# Optimizing a nanobody against an M24 family metallopeptidase

The target is an M24 family metallopeptidase, and the binder is a nanobody (VHH). Residues are numbered sequentially along each chain as shown here, not by an antibody numbering scheme.

Target: MYDAVKHAQDAALARVKEGVSCKDVHNLVCDLFEDRGYETIRKGGKKGFLHSTGHGIGLNVHENPRVGDNDYVLKKGNVITIEPGLYEPGVGGVRLEDMVLVLKNGCENLTRFEKQLVLKPL

Starting nanobody: EVQLVESGGGLVQPGGSLRLSCAASGFTFSDYNMAWFRQAPGKEREFVAESLVIGLVGYGASVVGRFTMSRDDSKNTVYLQMNSLRAEDTAVYYCAAIREGGSIFFPDYWGQGTLVTVSS

In silico complex, binder last:
Amino acid sequence: MYDAVKHAQDAALARVKEGVSCKDVHNLVCDLFEDRGYETIRKGGKKGFLHSTGHGIGLNVHENPRVGDNDYVLKKGNVITIEPGLYEPGVGGVRLEDMVLVLKNGCENLTRFEKQLVLKPL
Amino acid sequence: EVQLVESGGGLVQPGGSLRLSCAASGFTFSDYNMAWFRQAPGKEREFVAESLVIGLVGYGASVVGRFTMSRDDSKNTVYLQMNSLRAEDTAVYYCAAIREGGSIFFPDYWGQGTLVTVSS
């Protein structure tokens, strides 16, 4: 589970730059999980990857793109999260979350929190 | 008006226990992941625990096995049971609310914090 999330996060981080659509990044993550036999949000079930790949954190806090199933094109200066996760309700989950600044030719990692979250049932 | 009000902080000896509470109001509690953070003097804020609306809970590496987070939707309250406390657990502890799908880097709401001091 962890190795799949780490692989997907690394791939998404390598894809992020100005001119890349949010859908493009999100579909990459979903494809990588599905190739490993996990369900994703595209199936609409209750396990696997259950959310968008990330969330925009703009300088104006009111409107930010989801890094998900939408056509928003990333721009230099966008601040976004890249947070793939895999979840099995009643069993556990793993999420890795980084915050990045979008650049013309890539991204800069801004993360200050612990990157890994291991989740267990209540 | 949204409020997150932490309580239960105080002075405790190493090896002791405390239970923190965070009472929430002004929003639909079941739509939010809830989290605890802490900040020691002169240090950056550190993630402690997160309780997801889907019934999973996660902990920071420095507290796993010692701290237990729970939530009571009927009281709009989250708890942090802190056991086997150490001097390095001394900090102001903050409750935070994150809209489902949001980021722990920018919670939607923060509490004012409650001080925990672990000292002999």
């Amino acid at each position: 589970m962890y190795d799949a999330v780490k692989h997907a996060q690394d791939a998404a981080l390598a894809r992020v730059k100005e001119g890349v659509s949010c859908k493009d990044v999100h579909n990459l993550v979903c494809d990588l999980f599905e190739d490993r036999g996990y369900e994703t949000i595209r199936k609409g079930g209750k396990k696997g990857f259950l959310h968008s790949t990330g969330h925009g954190i703009g300088l104006n806090v009111h409107e930010n793109p989801r890094v998900g199933d939408n056509d928003y094109v990333l721009k230099k200066g966008n601040v976004i999260t890249i947070e793939p996760g895999l979840y099995e309700p009643g069993v556990g989950g793993v999420r890795l979350e980084d915050m990045v600044l979008v650049l013309k030719n890539g991204c800069e990692n801004l993360t200050r929190f612990e990157k890994q979250l291991v989740l267990k049932p209540l | 008006e949204v409020q997150l009000v932490e309580s239960g902080g105080g002075l405790v000896q190493p090896g002791g226990s405390l239970r923190l509470s965070c009472a929430a109001s002004g929003f639909t509690f079941s739509d939010y992941n809830m989290a605890w953070f802490r900040q020691a003097p002169g240090k950056e804020r550190e993630f402690v625990a997160e309780s997801l609306v889907i019934g999973l809970v996660g902990y920071g590496a420095s507290v796993v096995g010692r701290f237990t987070m729970s939530r009571d939707d009927s009281k709009n309250t989250v708890y942090l049971q802190m056991n086997s406390l150490r001097a390095e657990d001394t900090a102001v502890y903050y409750c935070a609310a994150i809209r489902e799908g949001g980021s722990i880097f920018f919670p939607d709401y923060w509490g004012q914090g409650t001080l925990v001091t672990v000292s002999s």

The structures are computed models, and every rise, fall or tie in binding reported below is likewise a computed judgment, not a laboratory measurement.

## 1. G55L and L56V

The first mutant carried two neighboring substitutions in CDR2 of the starting nanobody, G55L and L56V. Computed binding went down, so the starting design remained the parent. G55L put a bulky side chain where there had been none, while L56V shortened a greasy one. Neither the parent nor the mutant had a reliably predicted placement on the target, so the contacts do not explain the drop. Nor can it be assigned to one substitution, since the two were made together.

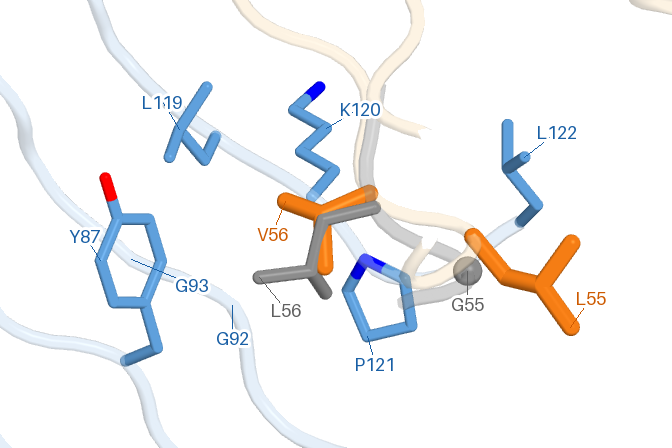
Close-up of G55L and L56V, with the old side chains in gray, the new ones in orange and the target's Y87, G92, G93, L119, K120, P121 and L122 in blue. The close-ups each come from a single predicted structure, whose polar contacts are dashed; the discussion ignores those that don't recur across predictions.

## 2. L56E

This mutant carried a single substitution in CDR2, L56E. Computed binding went down, and the parent was kept. The change replaced a greasy side chain with a negatively charged one of roughly similar length. Again neither model settled on a dependable placement, so no contact could be compared before and after. A buried, nonpolar setting for residue 56 would fit the result, but at this stage that was only a guess.

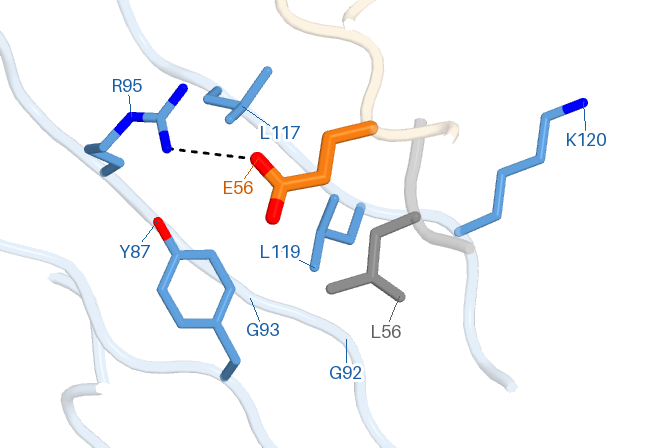
Close-up of L56E, with the target's Y87, G92, G93, R95, L117, L119 and K120.

## 3. Y59W

The substitution here was Y59W, near the end of CDR2. Computed binding went down once more, leaving the starting design as the parent. Tryptophan is larger than tyrosine and lacks its hydroxyl group, though both are aromatic. With no trustworthy placement for either version, the predicted contacts offered no explanation, and whether size or the lost hydroxyl mattered stayed open.

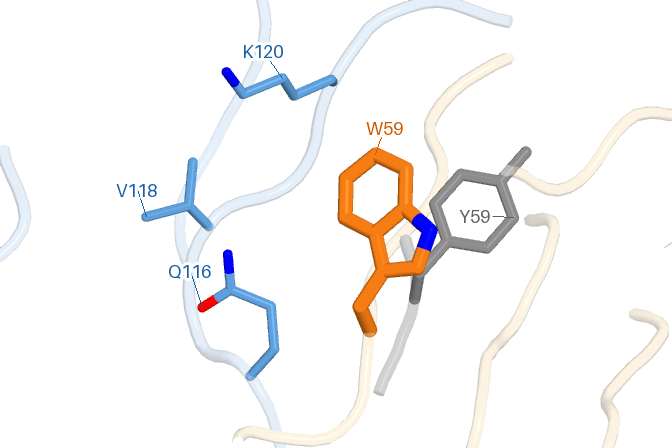
Close-up of Y59W, with the target's Q116, V118 and K120.

## 4. I104P

I104P changed a residue in CDR3, swapping a flexible greasy side chain for proline's compact ring. Computed binding went up, and this mutant became the new parent. The starting design had no confidently modeled placement, but in the mutant P104 lay against the target's R95. Proline also restricts the backbone, so a steadier CDR3 loop may have contributed; that is an inference, not something the contacts show.

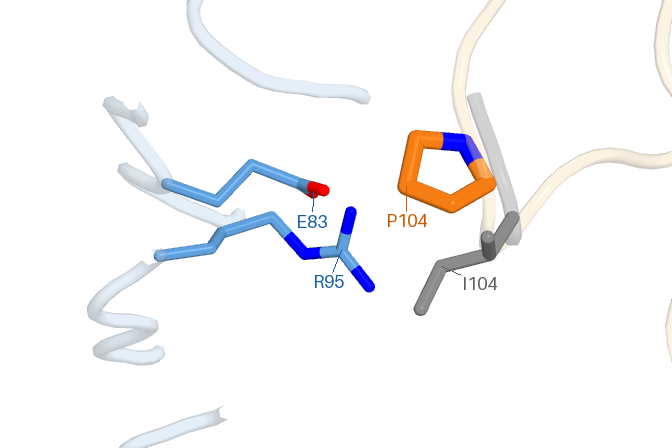
Close-up of I104P, with the old binder laid onto the new pose and the target's E83 and R95 shown.

## 5. L56F

With P104 in place, the next mutant tested L56F in CDR2. Computed binding went down by a large margin, and the parent was unchanged. In the parent, L56 nestled against the target's Y87, G92, L119, K120 and P121, a largely nonpolar surround. With phenylalanine the predicted placement was no longer dependable. Phenylalanine is greasy too, so lack of polarity was evidently not enough; its larger, flat ring probably fitted poorly in the space that leucine had filled.

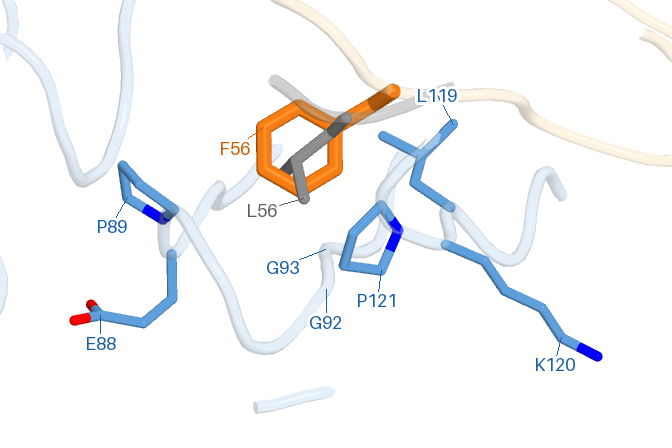
Close-up of L56F, with the target's E88, P89, G92, G93, L119, K120 and P121.

## 6. E100L

E100L removed a negative charge from CDR3. Computed binding held steady, and the parent was retained. E100 had formed a salt bridge with the target's K46 and also rested against it. L100 made no lasting contact with the target. An attraction between opposite charges had therefore been given up at no visible cost, which suggests that this particular salt bridge added little to the predicted binding.

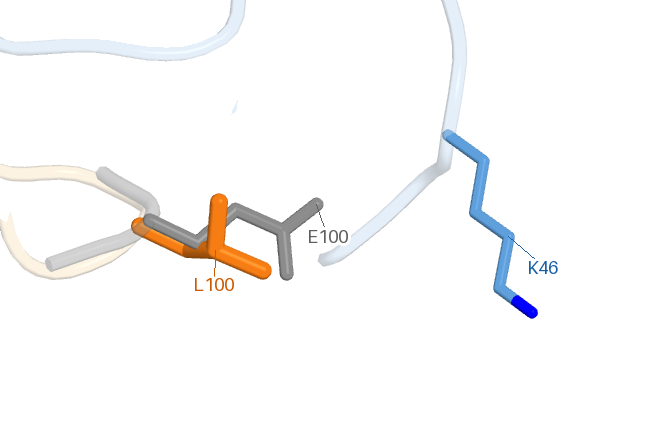
Close-up of E100L, with the target's K46.

## 7. S103F

In the next mutant, S103F placed a large aromatic side chain in CDR3 where a small polar one had been. Computed binding was essentially unchanged, so the parent stayed. S103 had made only slight contact with the target's S52, H55 and E83, whereas F103 lay against H55 and R66. The extra contact brought no predicted gain. Perhaps it was offset by a cost elsewhere, but the contacts do not reveal one.

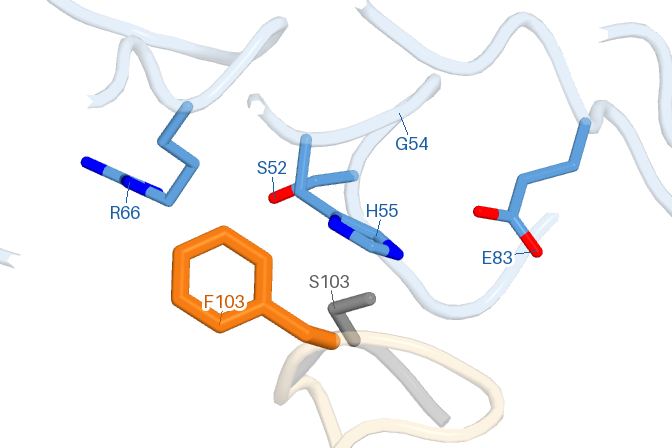
Close-up of S103F, with the target's S52, G54, H55, R66 and E83.

## 8. E50D and Y59R

Two CDR2 substitutions were combined here, E50D and Y59R. Computed binding went down sharply, and the parent was kept. E50 had formed a salt bridge with the target's R95, and Y59 had lightly touched L117 and V118. The mutant lost its reliable placement, and both sets of contacts went with it. Aspartate keeps the negative charge but is shorter, while arginine brings a positive charge close to two greasy target residues. Either change could have done the harm, and this pairing cannot separate them.

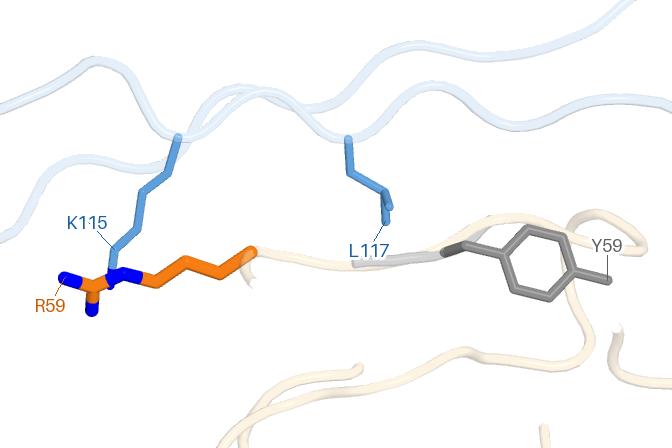
Close-up of Y59R, with the variant laid onto the earlier design's pose and the target's K115 and L117 shown.

## 9. L56R and P104Q

This mutant joined a CDR2 substitution, L56R, to a CDR3 substitution, P104Q. Computed binding fell heavily, and the parent remained in place. Before the change, L56 was packed among the target's Y87, G92, L119, K120 and P121, and P104 lay against R95. Neither contact survived in a confident model. Arginine is long and positively charged, a likely mismatch for a mostly nonpolar site that also includes the positive K120. Still, P104 was lost at the same time, so the blame cannot be divided.

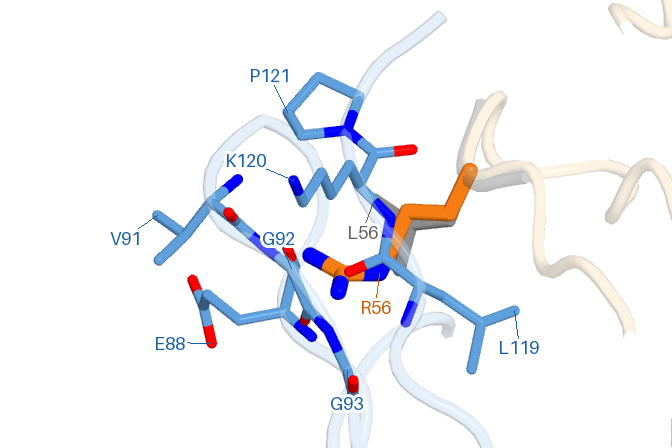
Close-up of L56R, with the variant laid onto the earlier design's pose and the target's E88, V91, G92, G93, L119, K120 and P121 shown.

## 10. G101P

G101P put a rigid proline into CDR3 in place of glycine, the most flexible residue. Computed binding stayed level, and the parent carried on. G101 had brushed the target's I41, L50, H51 and S52, and P101 kept no stable contact. Other contacts disappeared as well: E100 no longer paired with or rested on K46, and F105 no longer lay against E97. That so much could go without a predicted penalty suggests that this stretch of the loop was not critical to the parent.

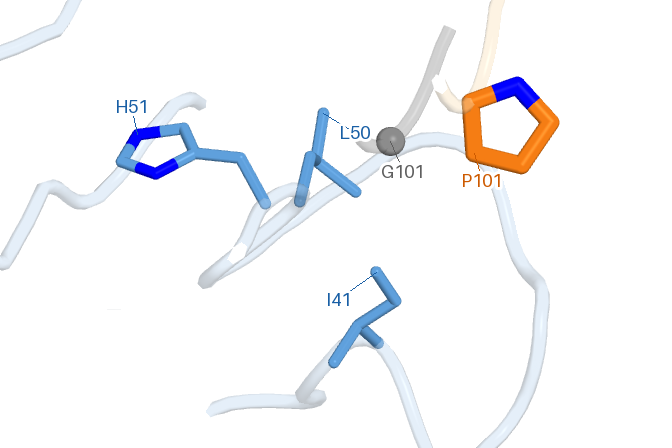
Close-up of G101P, with the target's I41, L50 and H51.

## 11. L56W and V57W

Two adjacent CDR2 residues were replaced by tryptophan, as L56W and V57W. Computed binding went far down, and the parent was not replaced. L56 had sat against the target's Y87, G92, L119, K120 and P121. V57 had shared a backbone-to-backbone hydrogen bond with K120 while its side chain rested on L122. None of this was confidently retained. Two very large side chains were probably too bulky for this close-fitting edge, although the separate effect of each is unknown.

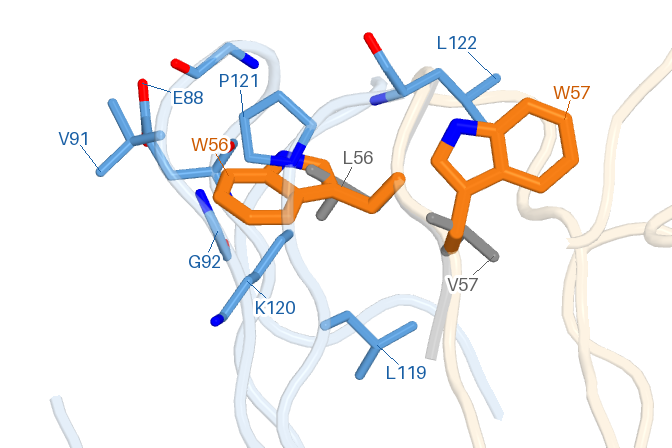
Close-up of L56W and V57W, with the variant laid onto the earlier design's pose and the target's E88, G90, V91, G92, L119, K120, P121 and L122 shown.

## 12. G58V

G58V added a branched side chain to a CDR2 position that had none. Computed binding dropped by a large margin, and the parent held its place. G58 had made only faint contact with the target's L117, V118 and L119, yet the mutant no longer had a dependable placement. The likeliest reading is that the backbone ran close to the target here, leaving little room for even a modest side chain.

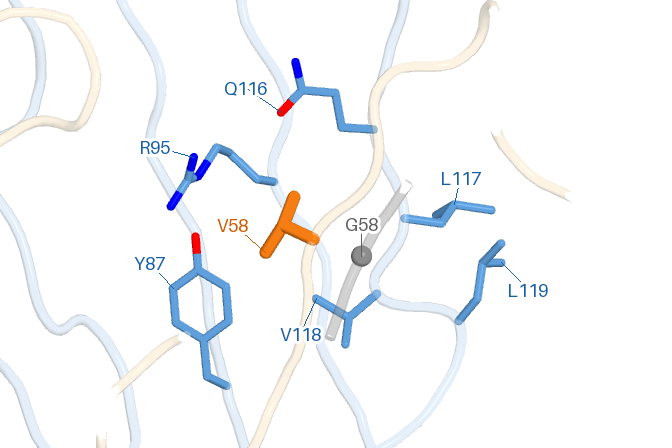
Close-up of G58V, with the target's Y87, R95, Q116, L117, V118 and L119.

## 13. Y59F and F106D

This mutant combined Y59F in CDR2 with F106D in CDR3. Computed binding went up, making it the new parent. F59 kept the slight contact that Y59 had made with the target's L117 and V118, and D106 still lay against H55, as F106 had. Nearby, S103 gained hydrogen bonds to S52 and to the backbone of G54. In exchange, E100 stopped resting on K46, and F105 gave up its contacts with H55 and E83. A polar aspartate may have suited the histidine and the polar surroundings better than phenylalanine, but the gain belongs to the pair, not demonstrably to either substitution.

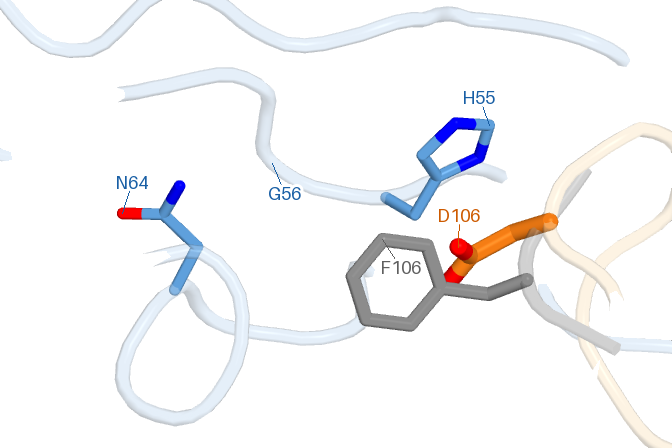
Close-up of F106D, with the target's H55, G56 and N64.

## 14. L56H

Against the new parent, L56H was tried in CDR2. Computed binding went down greatly, so the parent stayed. L56 still occupied its site among the target's Y87, G92, L119, K120 and P121, and no confident placement remained once histidine replaced it. Histidine is polar as well as ring-shaped, so it was probably a poor substitute for a purely greasy side chain in this setting.

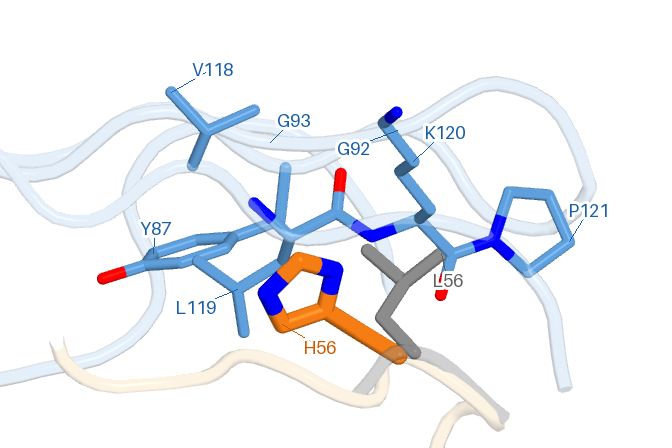
Close-up of L56H, with the variant laid onto the earlier design's pose and the target's Y87, G92, G93, V118, L119, K120 and P121 shown.

## 15. G102L and D106N

Here G102L and D106N were introduced together in CDR3. Computed binding was maintained but not improved, and the parent was kept. L102 made the same light contacts with the target's H51, S52 and R66 as G102 had, and N106 still lay against H55. Two hydrogen bonds to S52 appeared, one between backbones at G101 and one from the backbone of S103. They produced no net predicted gain. Asparagine has nearly the shape of aspartate without its charge, so that charge may not be essential, though G102L could have masked an effect.

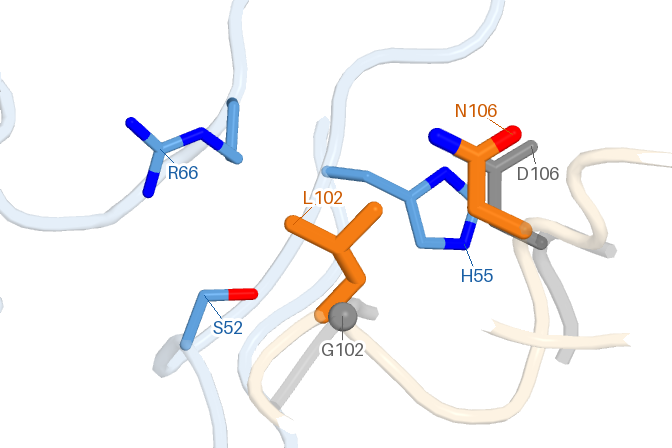
Close-up of G102L and D106N, with the target's S52, H55 and R66.

## 16. L56F

L56F was tested again, this time in the parent that carried F59 and D106. Computed binding went down by a wide margin, and the parent was unchanged. As before, leucine's contacts with the target's Y87, G92, L119, K120 and P121 were not confidently kept by phenylalanine. The improvements elsewhere had not made the site more accommodating, which again points to a poor fit for the larger ring.

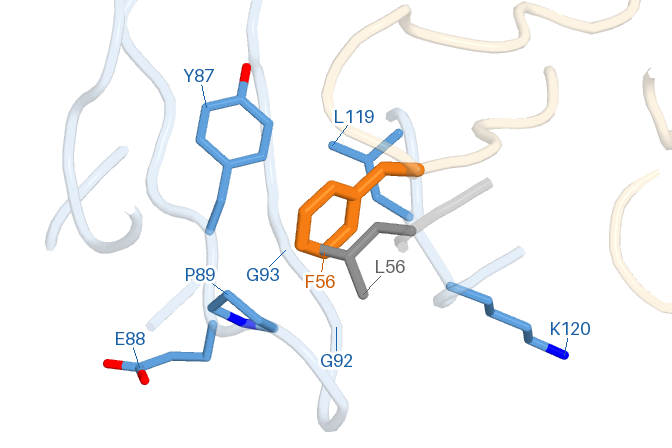
Close-up of L56F in the later parent, with the target's Y87, E88, P89, G92, G93, L119 and K120.

## 17. L52F

L52F made the same exchange, leucine for phenylalanine, at another CDR2 position. Computed binding suffered a large fall, and the parent was retained. L52 had rested against the target's Y87 and L119, two of the residues that also met L56. The mutant had no dependable placement. Extra bulk is the plainest suspect, as both side chains are nonpolar.

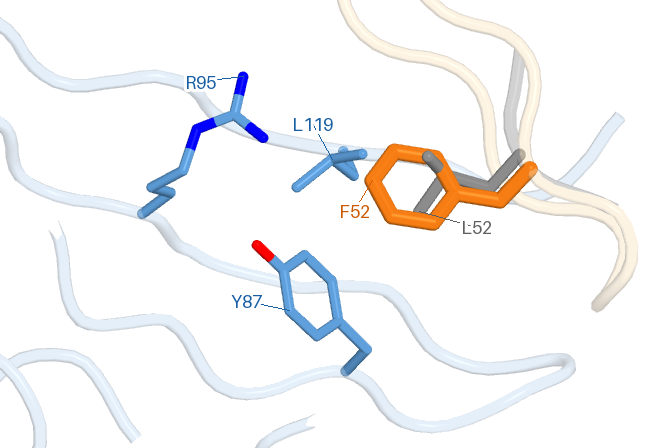
Close-up of L52F, with the target's Y87, R95 and L119.

## 18. F105Y

F105Y added a single hydroxyl group to an aromatic residue in CDR3. Computed binding went up, and this mutant replaced the parent. F105 had lain against the target's R95, E97 and L117. Y105 stayed against R95 and E97, gave up L117, and gained a hydrogen bond to R95. Tyrosine's ability to combine aromatic contact with hydrogen bonding probably suited this charged patch better than phenylalanine did.

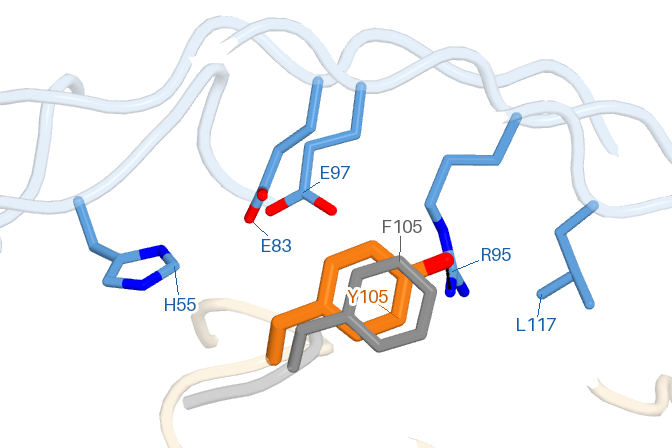
Close-up of F105Y, with the target's H55, E83, R95, E97 and L117.

## The overall best design

The F105Y mutant was the best design overall. It differed from the starting nanobody by Y59F, I104P, F105Y and F106D, and its computed binding was far higher. Confidence in its predicted interface was only moderate, and whether it binds in reality is unknown.

Final nanobody: EVQLVESGGGLVQPGGSLRLSCAASGFTFSDYNMAWFRQAPGKEREFVAESLVIGLVGFGASVVGRFTMSRDDSKNTVYLQMNSLRAEDTAVYYCAAIREGGSPYDPDYWGQGTLVTVSS

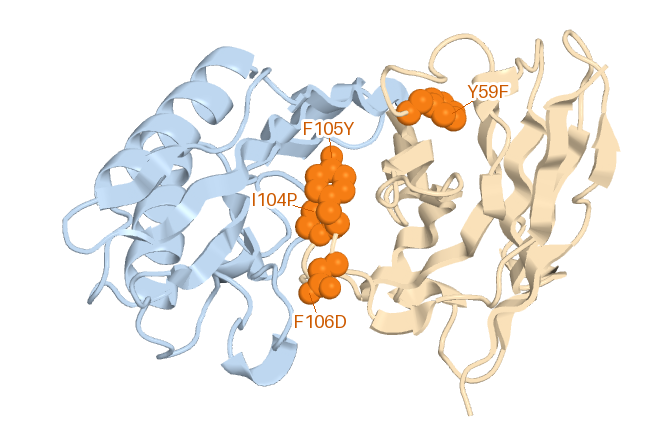
The whole final complex, with the target in pale blue, the binder in pale orange and the side chains that differ from the start shown as orange spheres.

## What this target wants from a binder

The predictions favor a compact, greasy CDR2 and a more polar CDR3. In CDR2, the key position is L56, set among the target's Y87, G92, L119, K120 and P121. Phenylalanine and histidine each caused large predicted losses there on their own, and glutamate also did worse in the unplaced starting design. Valine, arginine and tryptophan were tried only alongside other substitutions, so their own effects are less certain. L52, against Y87 and L119, also favored leucine over phenylalanine.

The backbone around these leucines matters too. In the final model, G55 and V57 formed backbone-to-backbone hydrogen bonds with the target's L122 and K120. G58 is best left as glycine, given the large predicted loss with valine. At position 59, phenylalanine was accepted alongside F106D, tryptophan did worse in the starting design, and arginine remains doubtful because it came with E50D. Keeping E50 is prudent for its salt bridge with R95, though aspartate was never tested alone.

In CDR3, the predictions favor proline at 104 and tyrosine at 105, both close to R95. Aspartate at 106, near H55, belonged to an improved pair, and asparagine held level when combined with G102L. D108 formed a salt bridge with R66 in the final model but was never varied. Positions 100, 101 and 103 tolerated single substitutions in an earlier parent, so they offer some freedom, though S103 later gained hydrogen bonds that may make it worth keeping.

Above all, the predictions advise against adding bulk or polarity at L56, bulk at L52, or any side chain at G58. They also show that more contacts do not guarantee better computed binding.